# Reading an antibody interface, swap by swap

The target is a plant serine/threonine-protein phosphatase sequence: MKKIFGAKKSKDAIQDATSQINKRGESVDEKIKAMDEELERYKEQIRKARPGPSQEAIKARALRLLKHRRLYEEQRNMLKDAKQAMSAMKAANKEMSSRG

The starting binder is an antibody Fv: VH: QVQLLESGGKLVKPGGSLRLSCAASGFTFSKHDMIWIRQAPGKGLEWISYILRDGWIMIYADSLMGRFTISRDNAKNSLYLQMNSLRTEDTAVYYCARGQEVKVSFLILEEITDHWGQGTLVTVSS VL: DIVMTQSPLSLPVTPGEPASISCRSSQSLLDDDGINLLEWYLQKPGQSPQLLIYLASNRASGVPDRFSGSGSGTDFTLKISRVEAEDAGVYYCMQTLHFPYTFGGGTKVEIK

Here is the predicted structure of the unmutated complex.
């Protein structure tokens, strides 16, 4: 049974995975924040621009940035799910150790 | 299942106005960008307008800018097209369609047009 | 605007035979990520268009594997390996790289 004999290695592996997930999550959050700041600048530019080809070009650029932001949102959701899975593994590992 | 149902198409005289509606069901409407496309009788497809899921960006075909207004009401799961100063050239079946995100890889997200409504006929004639 | 040119305009096909439809764009449809933003639709008689192929080569859900898309940049092809009666209709390509989104003129596939 991998529980008691390998408990320290399993705990170290879970801890390492959790740390990498958290570090990646911080990086993704920083990129989303930067994109949100840029999107606010696009909103201001669109608000000030006269209707016409110039304003439409700004809108097109903002849409491309929104597409990229959605990708980072997807990554953030995946990392949140991975963090929940690691927490469940950590809780299961702790429960088996306390019974054994 | 995804359903899009256009309504409001009818006979209108040149210079008149008409508002089309598109009722969405079977999906979370507020998570999808939406578009309008039209097809003149016996002719091909023409993209008209695009609206972002939260409504703050609206894009129009150049020839229709200023006469048509796209809008949405996410609380009512509805998309709208307000058409003013109608011309005989605007005679067409009007379709609403749904934007759908597809994940090409964990680094690449694209949007496709995966579902169309049944269409509603607008006839502009004296 | 990106001009989309389809050929042929009309394609009579005997059931069971292959069909091939060409779509050419006036500029490359590759986006910054190297993805071709090209979709194929079928409009059957009396129906609204339905998505067949997205991103040049991916079959949409429920589309039979006799349909395949290929090509990159400016030249794209839709192939039907063995045409069935239900495949009759008008086929359109559409680019979504730049606004305005633009369609090809259509290819009418007729079953003889």

The site is mostly helical, with greasy residues such as target Leu63, Leu66 and Leu71 among charged ones such as Lys59, Lys67 and Arg70. Numbering runs sequentially along each chain. Every structure and outcome here is computed, not measured. Each mutant is compared with the baseline, the best design so far.

## Mutant 1

Q: In CDR-H2, heavy Ile59 rests against target Lys59 and Leu63. Would you expect swapping isoleucine 59 to phenylalanine to destabilise the complex?

A: No, the complex is predicted to be stabilised, and this becomes the baseline. The ring keeps those contacts and adds target Ala60. Its broader surface probably suits this patch, although heavy Tyr50 and Ile57 lose their packing on Leu63.

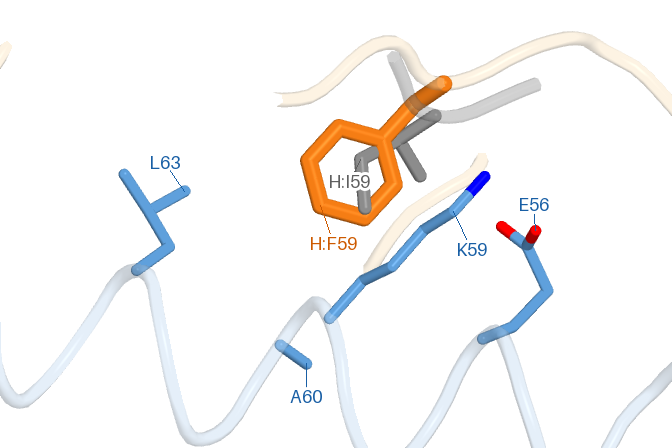
Heavy isoleucine 59 (gray) to phenylalanine (orange), with target Glu56, Lys59, Ala60 and Leu63 (blue). Dashes in these pictures mark polar contacts in a single prediction; the discussion ignores those that don't recur across predictions.

## Mutant 2

Q: Heavy Glu101 forms a salt bridge with target Arg70, heavy Leu107 grazes target Leu71, and light Phe99 sits on target Leu63. Claim: swapping glutamate 101 to leucine, leucine 107 to proline and phenylalanine 99 to tyrosine improves binding. Agree or disagree?

A: Disagree; predicted binding is worse. Pro107 and Tyr99 keep similar contacts, while Leu101 merely leans on Arg70. Losing that charge pair may outweigh new salt bridges elsewhere, but no swap is isolated.

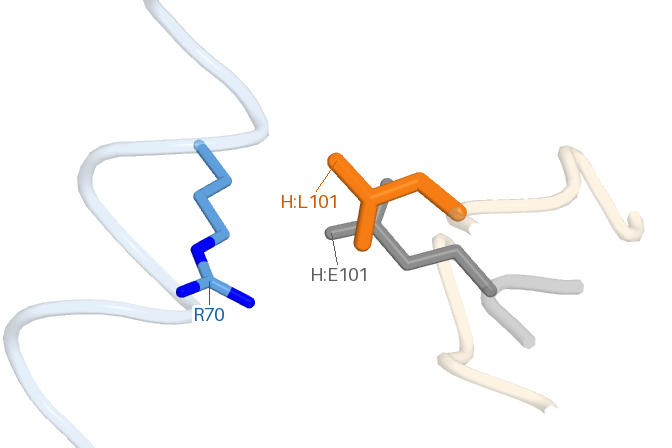
Heavy glutamate 101 to leucine, with target Arg70.

## Mutant 3

Q: Heavy Ile108, in CDR-H3, only brushes target Leu71. Does isoleucine 108 to threonine push affinity up or down?

A: Neither, the prediction suggests, so the baseline stays. Threonine brushes Leu71 too, and such a marginal contact probably tolerates a polar group.

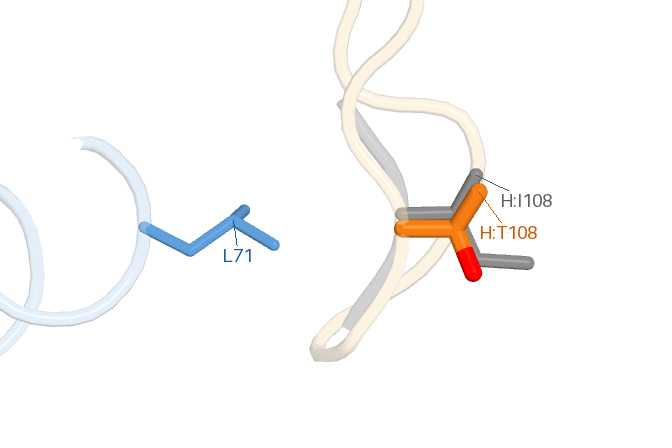
Heavy isoleucine 108 to threonine, with target Leu71.

## Mutant 4

Q: Heavy Trp56 lies against target Leu39, Lys43 and Leu66, heavy Phe106 against Gln75, and heavy Leu109 against Leu71. Would tryptophan 56 to valine, phenylalanine 106 to serine and leucine 109 to tyrosine destabilise the complex?

A: Yes, severely, according to the prediction. No reliable binding arrangement emerges, so new contacts cannot be read. Losing the broad tryptophan ring is one plausible cause.

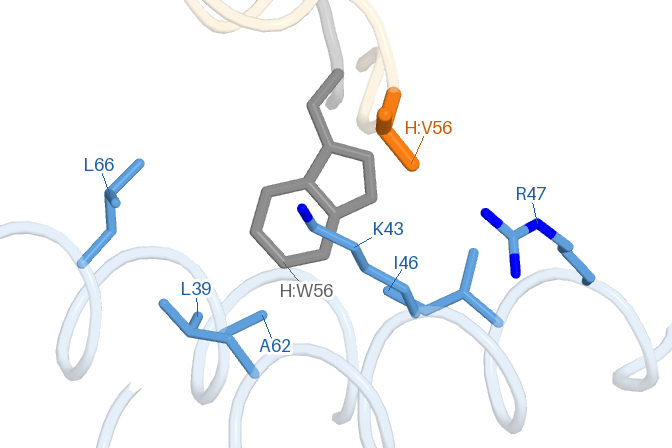
Heavy tryptophan 56 to valine, with target Leu39, Lys43, Ile46 and Leu66.

## Mutant 5

Q: Heavy Trp56 and Phe106 sit as before, and heavy Ile57 touches target Lys59. Claim: tryptophan 56 to phenylalanine, isoleucine 57 to tyrosine and phenylalanine 106 to glutamate make a better binder. Agree or disagree?

A: Disagree; predicted binding is far worse, again without a trustworthy placement. Keeping a ring at heavy 56 is not enough in this combination, though either other swap could be responsible.

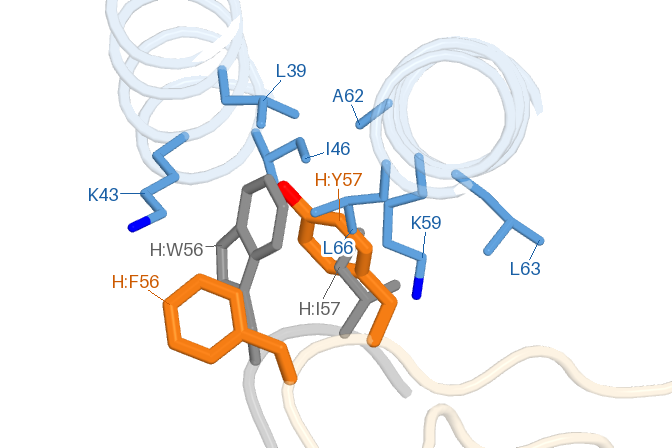
Heavy isoleucine 57 to tyrosine and tryptophan 56 to phenylalanine, with target Lys43, Lys59, Leu63 and Leu66.

## Mutant 6

Q: Heavy Phe59 covers target Lys59, Ala60 and Leu63. Which way does phenylalanine 59 to leucine move affinity?

A: Down, by prediction. Leucine holds only Lys59. Heavy Tyr50 and Ile57 return to Leu63 without making up the loss. Since phenylalanine also beats isoleucine, its size and flat shape probably matter beyond simple greasiness.

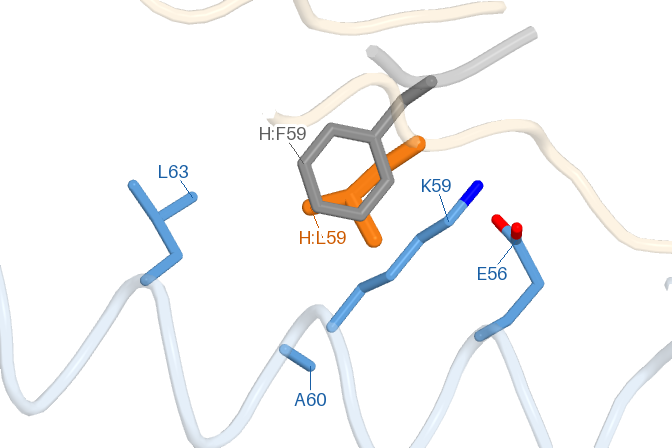
Heavy phenylalanine 59 to leucine, with target Lys59, Ala60 and Leu63.

## Mutant 7

Q: In CDR-H2, heavy Leu52 nestles against target Leu63 and Leu66. Would you expect leucine 52 to isoleucine to destabilise the complex?

A: No, the modelled complex is more stable, and the swap joins the baseline. Ile52 itself only skims those leucines, but heavy Trp56 gains target Ile46 and heavy Leu109 regains target Arg70. The different branching may let other residues settle better.

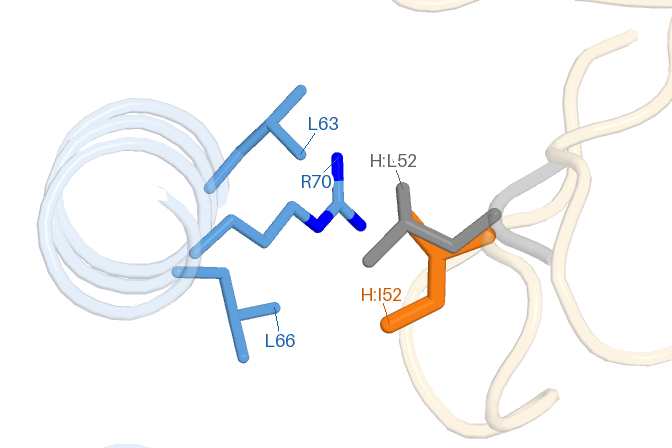
Heavy leucine 52 to isoleucine, with target Leu63, Leu66 and Arg70.

## Mutant 8

Q: Heavy Phe59 now rests on target Lys59, heavy Phe106 on Gln75, and heavy Leu109 on Arg70 and Leu71. Claim: phenylalanine 59 to glutamine, phenylalanine 106 to leucine and leucine 109 to asparagine strengthen binding. Agree or disagree?

A: Disagree; computed binding is weaker. Gln59 hydrogen-bonds to target Glu56 and Asn109 to target Glu74, while Leu106 just grazes Leu71. The new bonds may not repay the lost hydrophobic surface, since polar groups must give up water to form them.

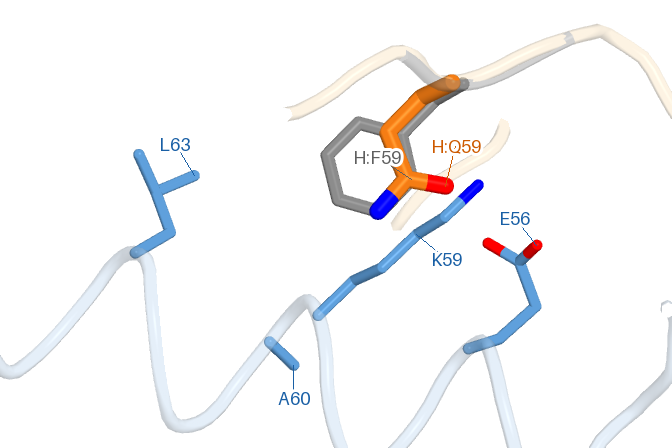
Heavy phenylalanine 59 to glutamine, with target Glu56, Lys59, Ala60 and Leu63.

## Mutant 9

Q: Heavy Arg53 lies against target Arg70 despite their like charges. Heavy Trp56 spans target Leu39, Tyr42, Lys43 and Ile46, and heavy Phe106 meets Gln75. Do arginine 53 to methionine, tryptophan 56 to leucine and phenylalanine 106 to tyrosine raise or lower affinity?

A: They lower predicted affinity sharply. Met53 has no lasting contact, Leu56 keeps only Lys43, and Tyr106 hardly reaches the target. Any relief of charge repulsion seems outweighed by lost packing.

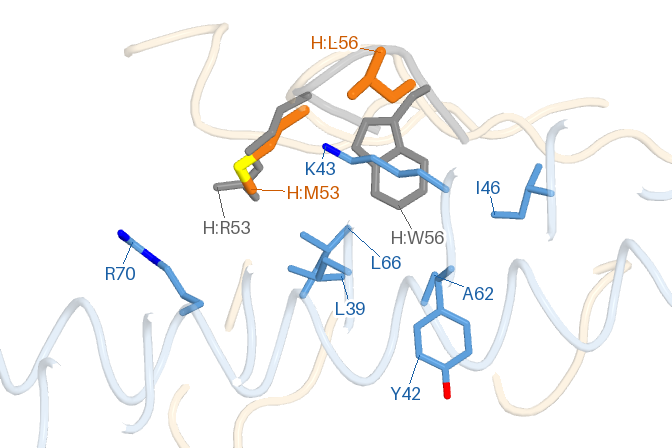
Heavy tryptophan 56 to leucine and arginine 53 to methionine, with target Leu39, Tyr42, Lys43, Ile46 and Arg70.

## Mutant 10

Q: Heavy Lys103, in CDR-H3, lies along target Glu74 and forms a salt bridge with it. Would lysine 103 to isoleucine destabilise the complex?

A: No, predicted stability stays about level, and the baseline is unchanged. Isoleucine still touches Glu74, and heavy Glu111 gains a salt bridge with target Lys67, which may compensate.

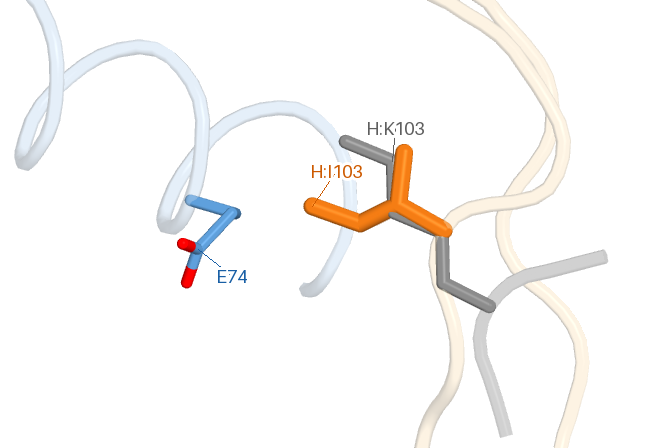
Heavy lysine 103 to isoleucine, with target Glu74.

## Mutant 11

Q: Heavy Lys103 again starts paired with target Glu74. Claim: lysine 103 to glycine makes a better binder. Agree or disagree?

A: Disagree; the two are predicted to be about equal, so lysine stays. Glycine makes no persistent contact, and the bridge from heavy Glu111 to target Lys67 appears again. Neither charge nor bulk seems essential at heavy 103.

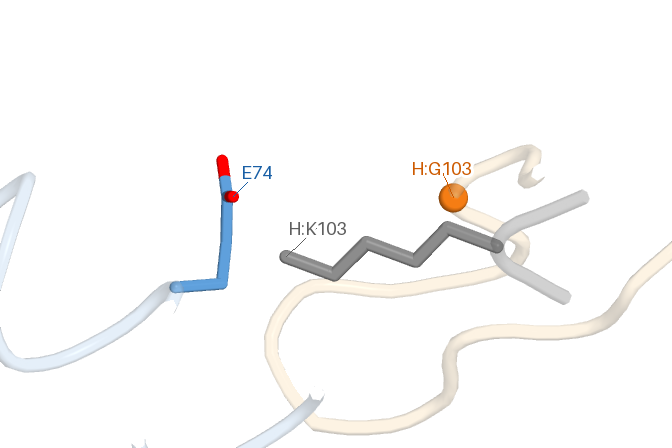
Heavy lysine 103 to glycine, with target Glu74.

## Mutant 12

Q: Heavy Tyr50 skims target Leu63, heavy Trp56 spans its patch from Leu39 to Ile46, and heavy Lys103 pairs with Glu74. Do tyrosine 50 to methionine, tryptophan 56 to glutamine and lysine 103 to histidine push affinity up or down?

A: Down, in the model. Met50 still skims Leu63, while Gln56 and His103 hydrogen-bond to target Lys43 and Glu74, respectively. Given the tolerance at heavy 103, losing tryptophan's packing is the leading suspect.

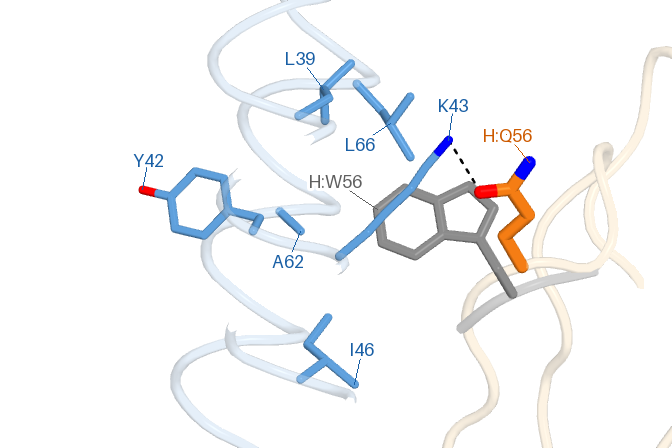
Heavy tryptophan 56 to glutamine, with target Leu39, Tyr42, Lys43 and Ile46.

## Mutant 13

Q: Heavy Ile57 contacts target Lys59 and Ala62, heavy Ile108 brushes Leu71, and light Phe99 sits on Leu63. Would isoleucine 57 to valine, isoleucine 108 to methionine and phenylalanine 99 to glycine destabilise the complex?

A: Yes, destabilisation is predicted. Val57 loses Ala62, Gly99 lets go of Leu63, and Met108 remains marginal. Thinner hydrophobic cover on this stretch of helix is a likely reason.

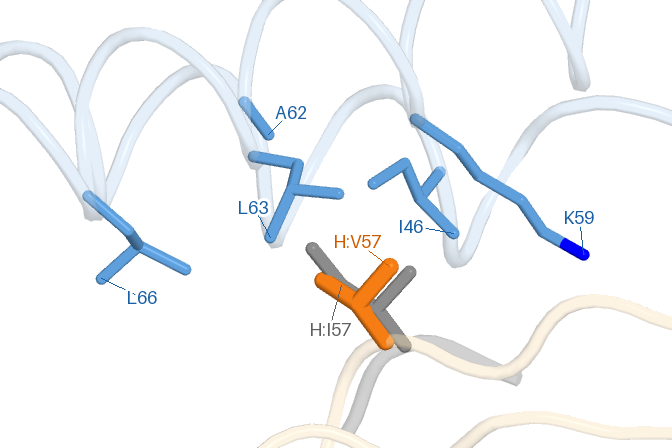
Heavy isoleucine 57 to valine, with target Lys59, Ala62 and Leu63.

## Mutant 14

Q: Heavy Ile108 has only its glancing contact with target Leu71. Claim: isoleucine 108 to valine improves binding. Agree or disagree?

A: Disagree; predicted binding is much the same, and the swap is not kept. Valine grazes Leu71 as threonine does, again suggesting that this position contributes little.

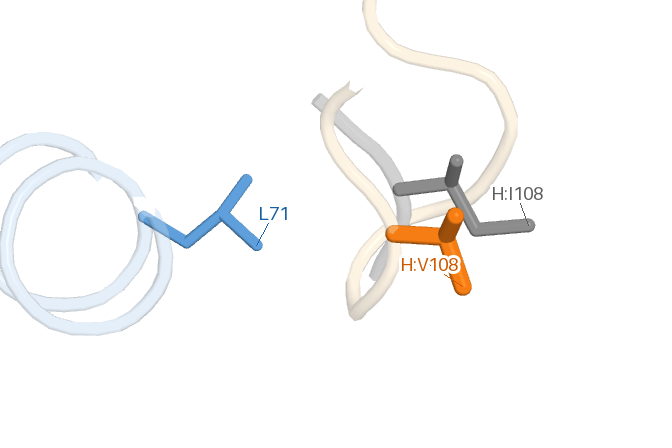
Heavy isoleucine 108 to valine, with target Leu71.

## Mutant 15

Q: Heavy Phe106 leans on target Gln75. Does phenylalanine 106 to leucine, alone, push affinity up or down?

A: Neither direction, by prediction, so the baseline holds. Leucine leaves Gln75 and brushes target Leu71. The ring appears dispensable, which points to the swaps at heavy 59 and 109 in mutant 8.

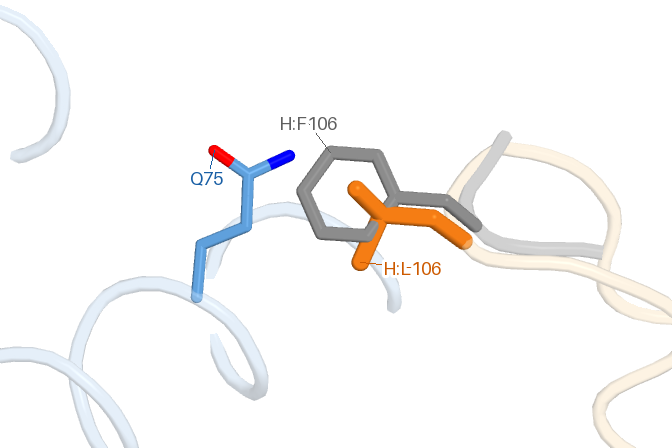
Heavy phenylalanine 106 to leucine, with target Gln75.

## Mutant 16

Q: Heavy Glu101 pairs with target Arg70, heavy Leu107 grazes Leu71, and heavy Glu111 skims Lys67 and Arg70. Would glutamate 101 to aspartate, leucine 107 to valine and glutamate 111 to threonine destabilise the complex?

A: No, the complex is predicted to be stabilised, and all three swaps are kept. Asp101 preserves the salt bridge, Thr111 hydrogen-bonds to Lys67, and Val107 remains peripheral. Heavy Arg53 gains a bridge to target Glu73, and heavy Leu109 reaches Lys67. Shorter side chains may seat CDR-H3 more snugly, but the credit cannot be divided.

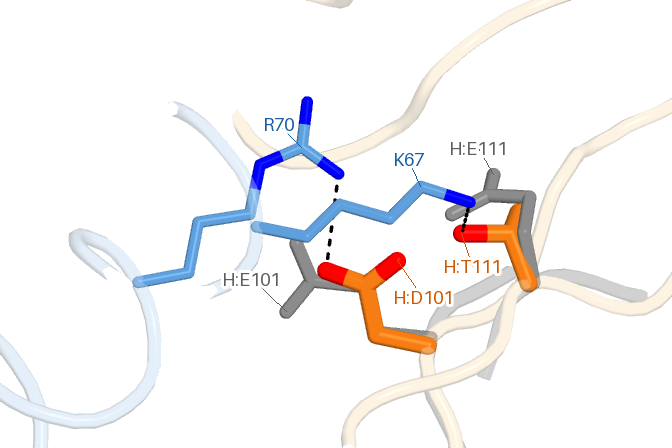
Heavy glutamate 111 to threonine and glutamate 101 to aspartate, with target Lys67 and Arg70.

## What this target wants

Mutant 16 is the best design overall, with a confidently modelled interface and far better predicted binding than the start. It carries heavy Ile52, Phe59, Asp101, Val107 and Thr111: VH: QVQLLESGGKLVKPGGSLRLSCAASGFTFSKHDMIWIRQAPGKGLEWISYIIRDGWIMFYADSLMGRFTISRDNAKNSLYLQMNSLRTEDTAVYYCARGQDVKVSFVILETITDHWGQGTLVTVSS VL: DIVMTQSPLSLPVTPGEPASISCRSSQSLLDDDGINLLEWYLQKPGQSPQLLIYLASNRASGVPDRFSGSGSGTDFTLKISRVEAEDAGVYYCMQTLHFPYTFGGGTKVEIK

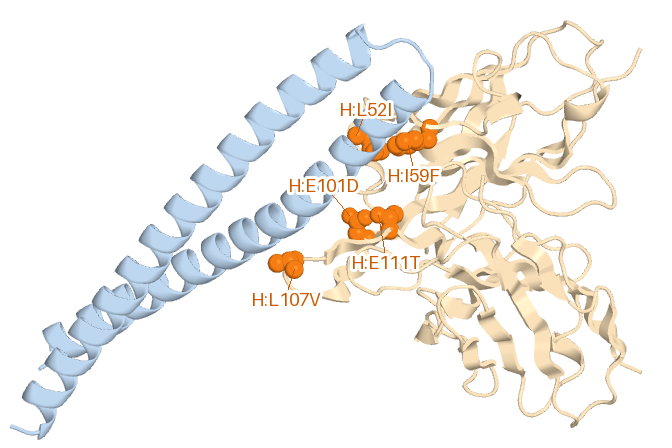
The final complex, with the target pale blue, the binder pale orange and changed side chains as orange spheres.

The predictions favor broad hydrophobic cover from CDR-H2: phenylalanine at heavy 59 over target Lys59, Ala60 and Leu63, isoleucine at heavy 52 beside Leu66, and tryptophan at heavy 56 against Leu39, Lys43 and Ile46. Every mutant lacking that tryptophan fares worse, though each carries other swaps too. Heavy Ile57, heavy Leu109 and light Phe99 extend the packing, and are likewise tested only in combinations.

The favored design also meets target Arg70 with acids at heavy 33 and 101, and target Lys67 with a hydrogen bond from heavy Thr111. Heavy 103, 106 and 108 tolerate the single swaps tried. The predictions argue against shrinking the rings at heavy 56 and 59, trading hydrophobic packing for hydrogen bonds, and, more tentatively, removing the charge at heavy 101.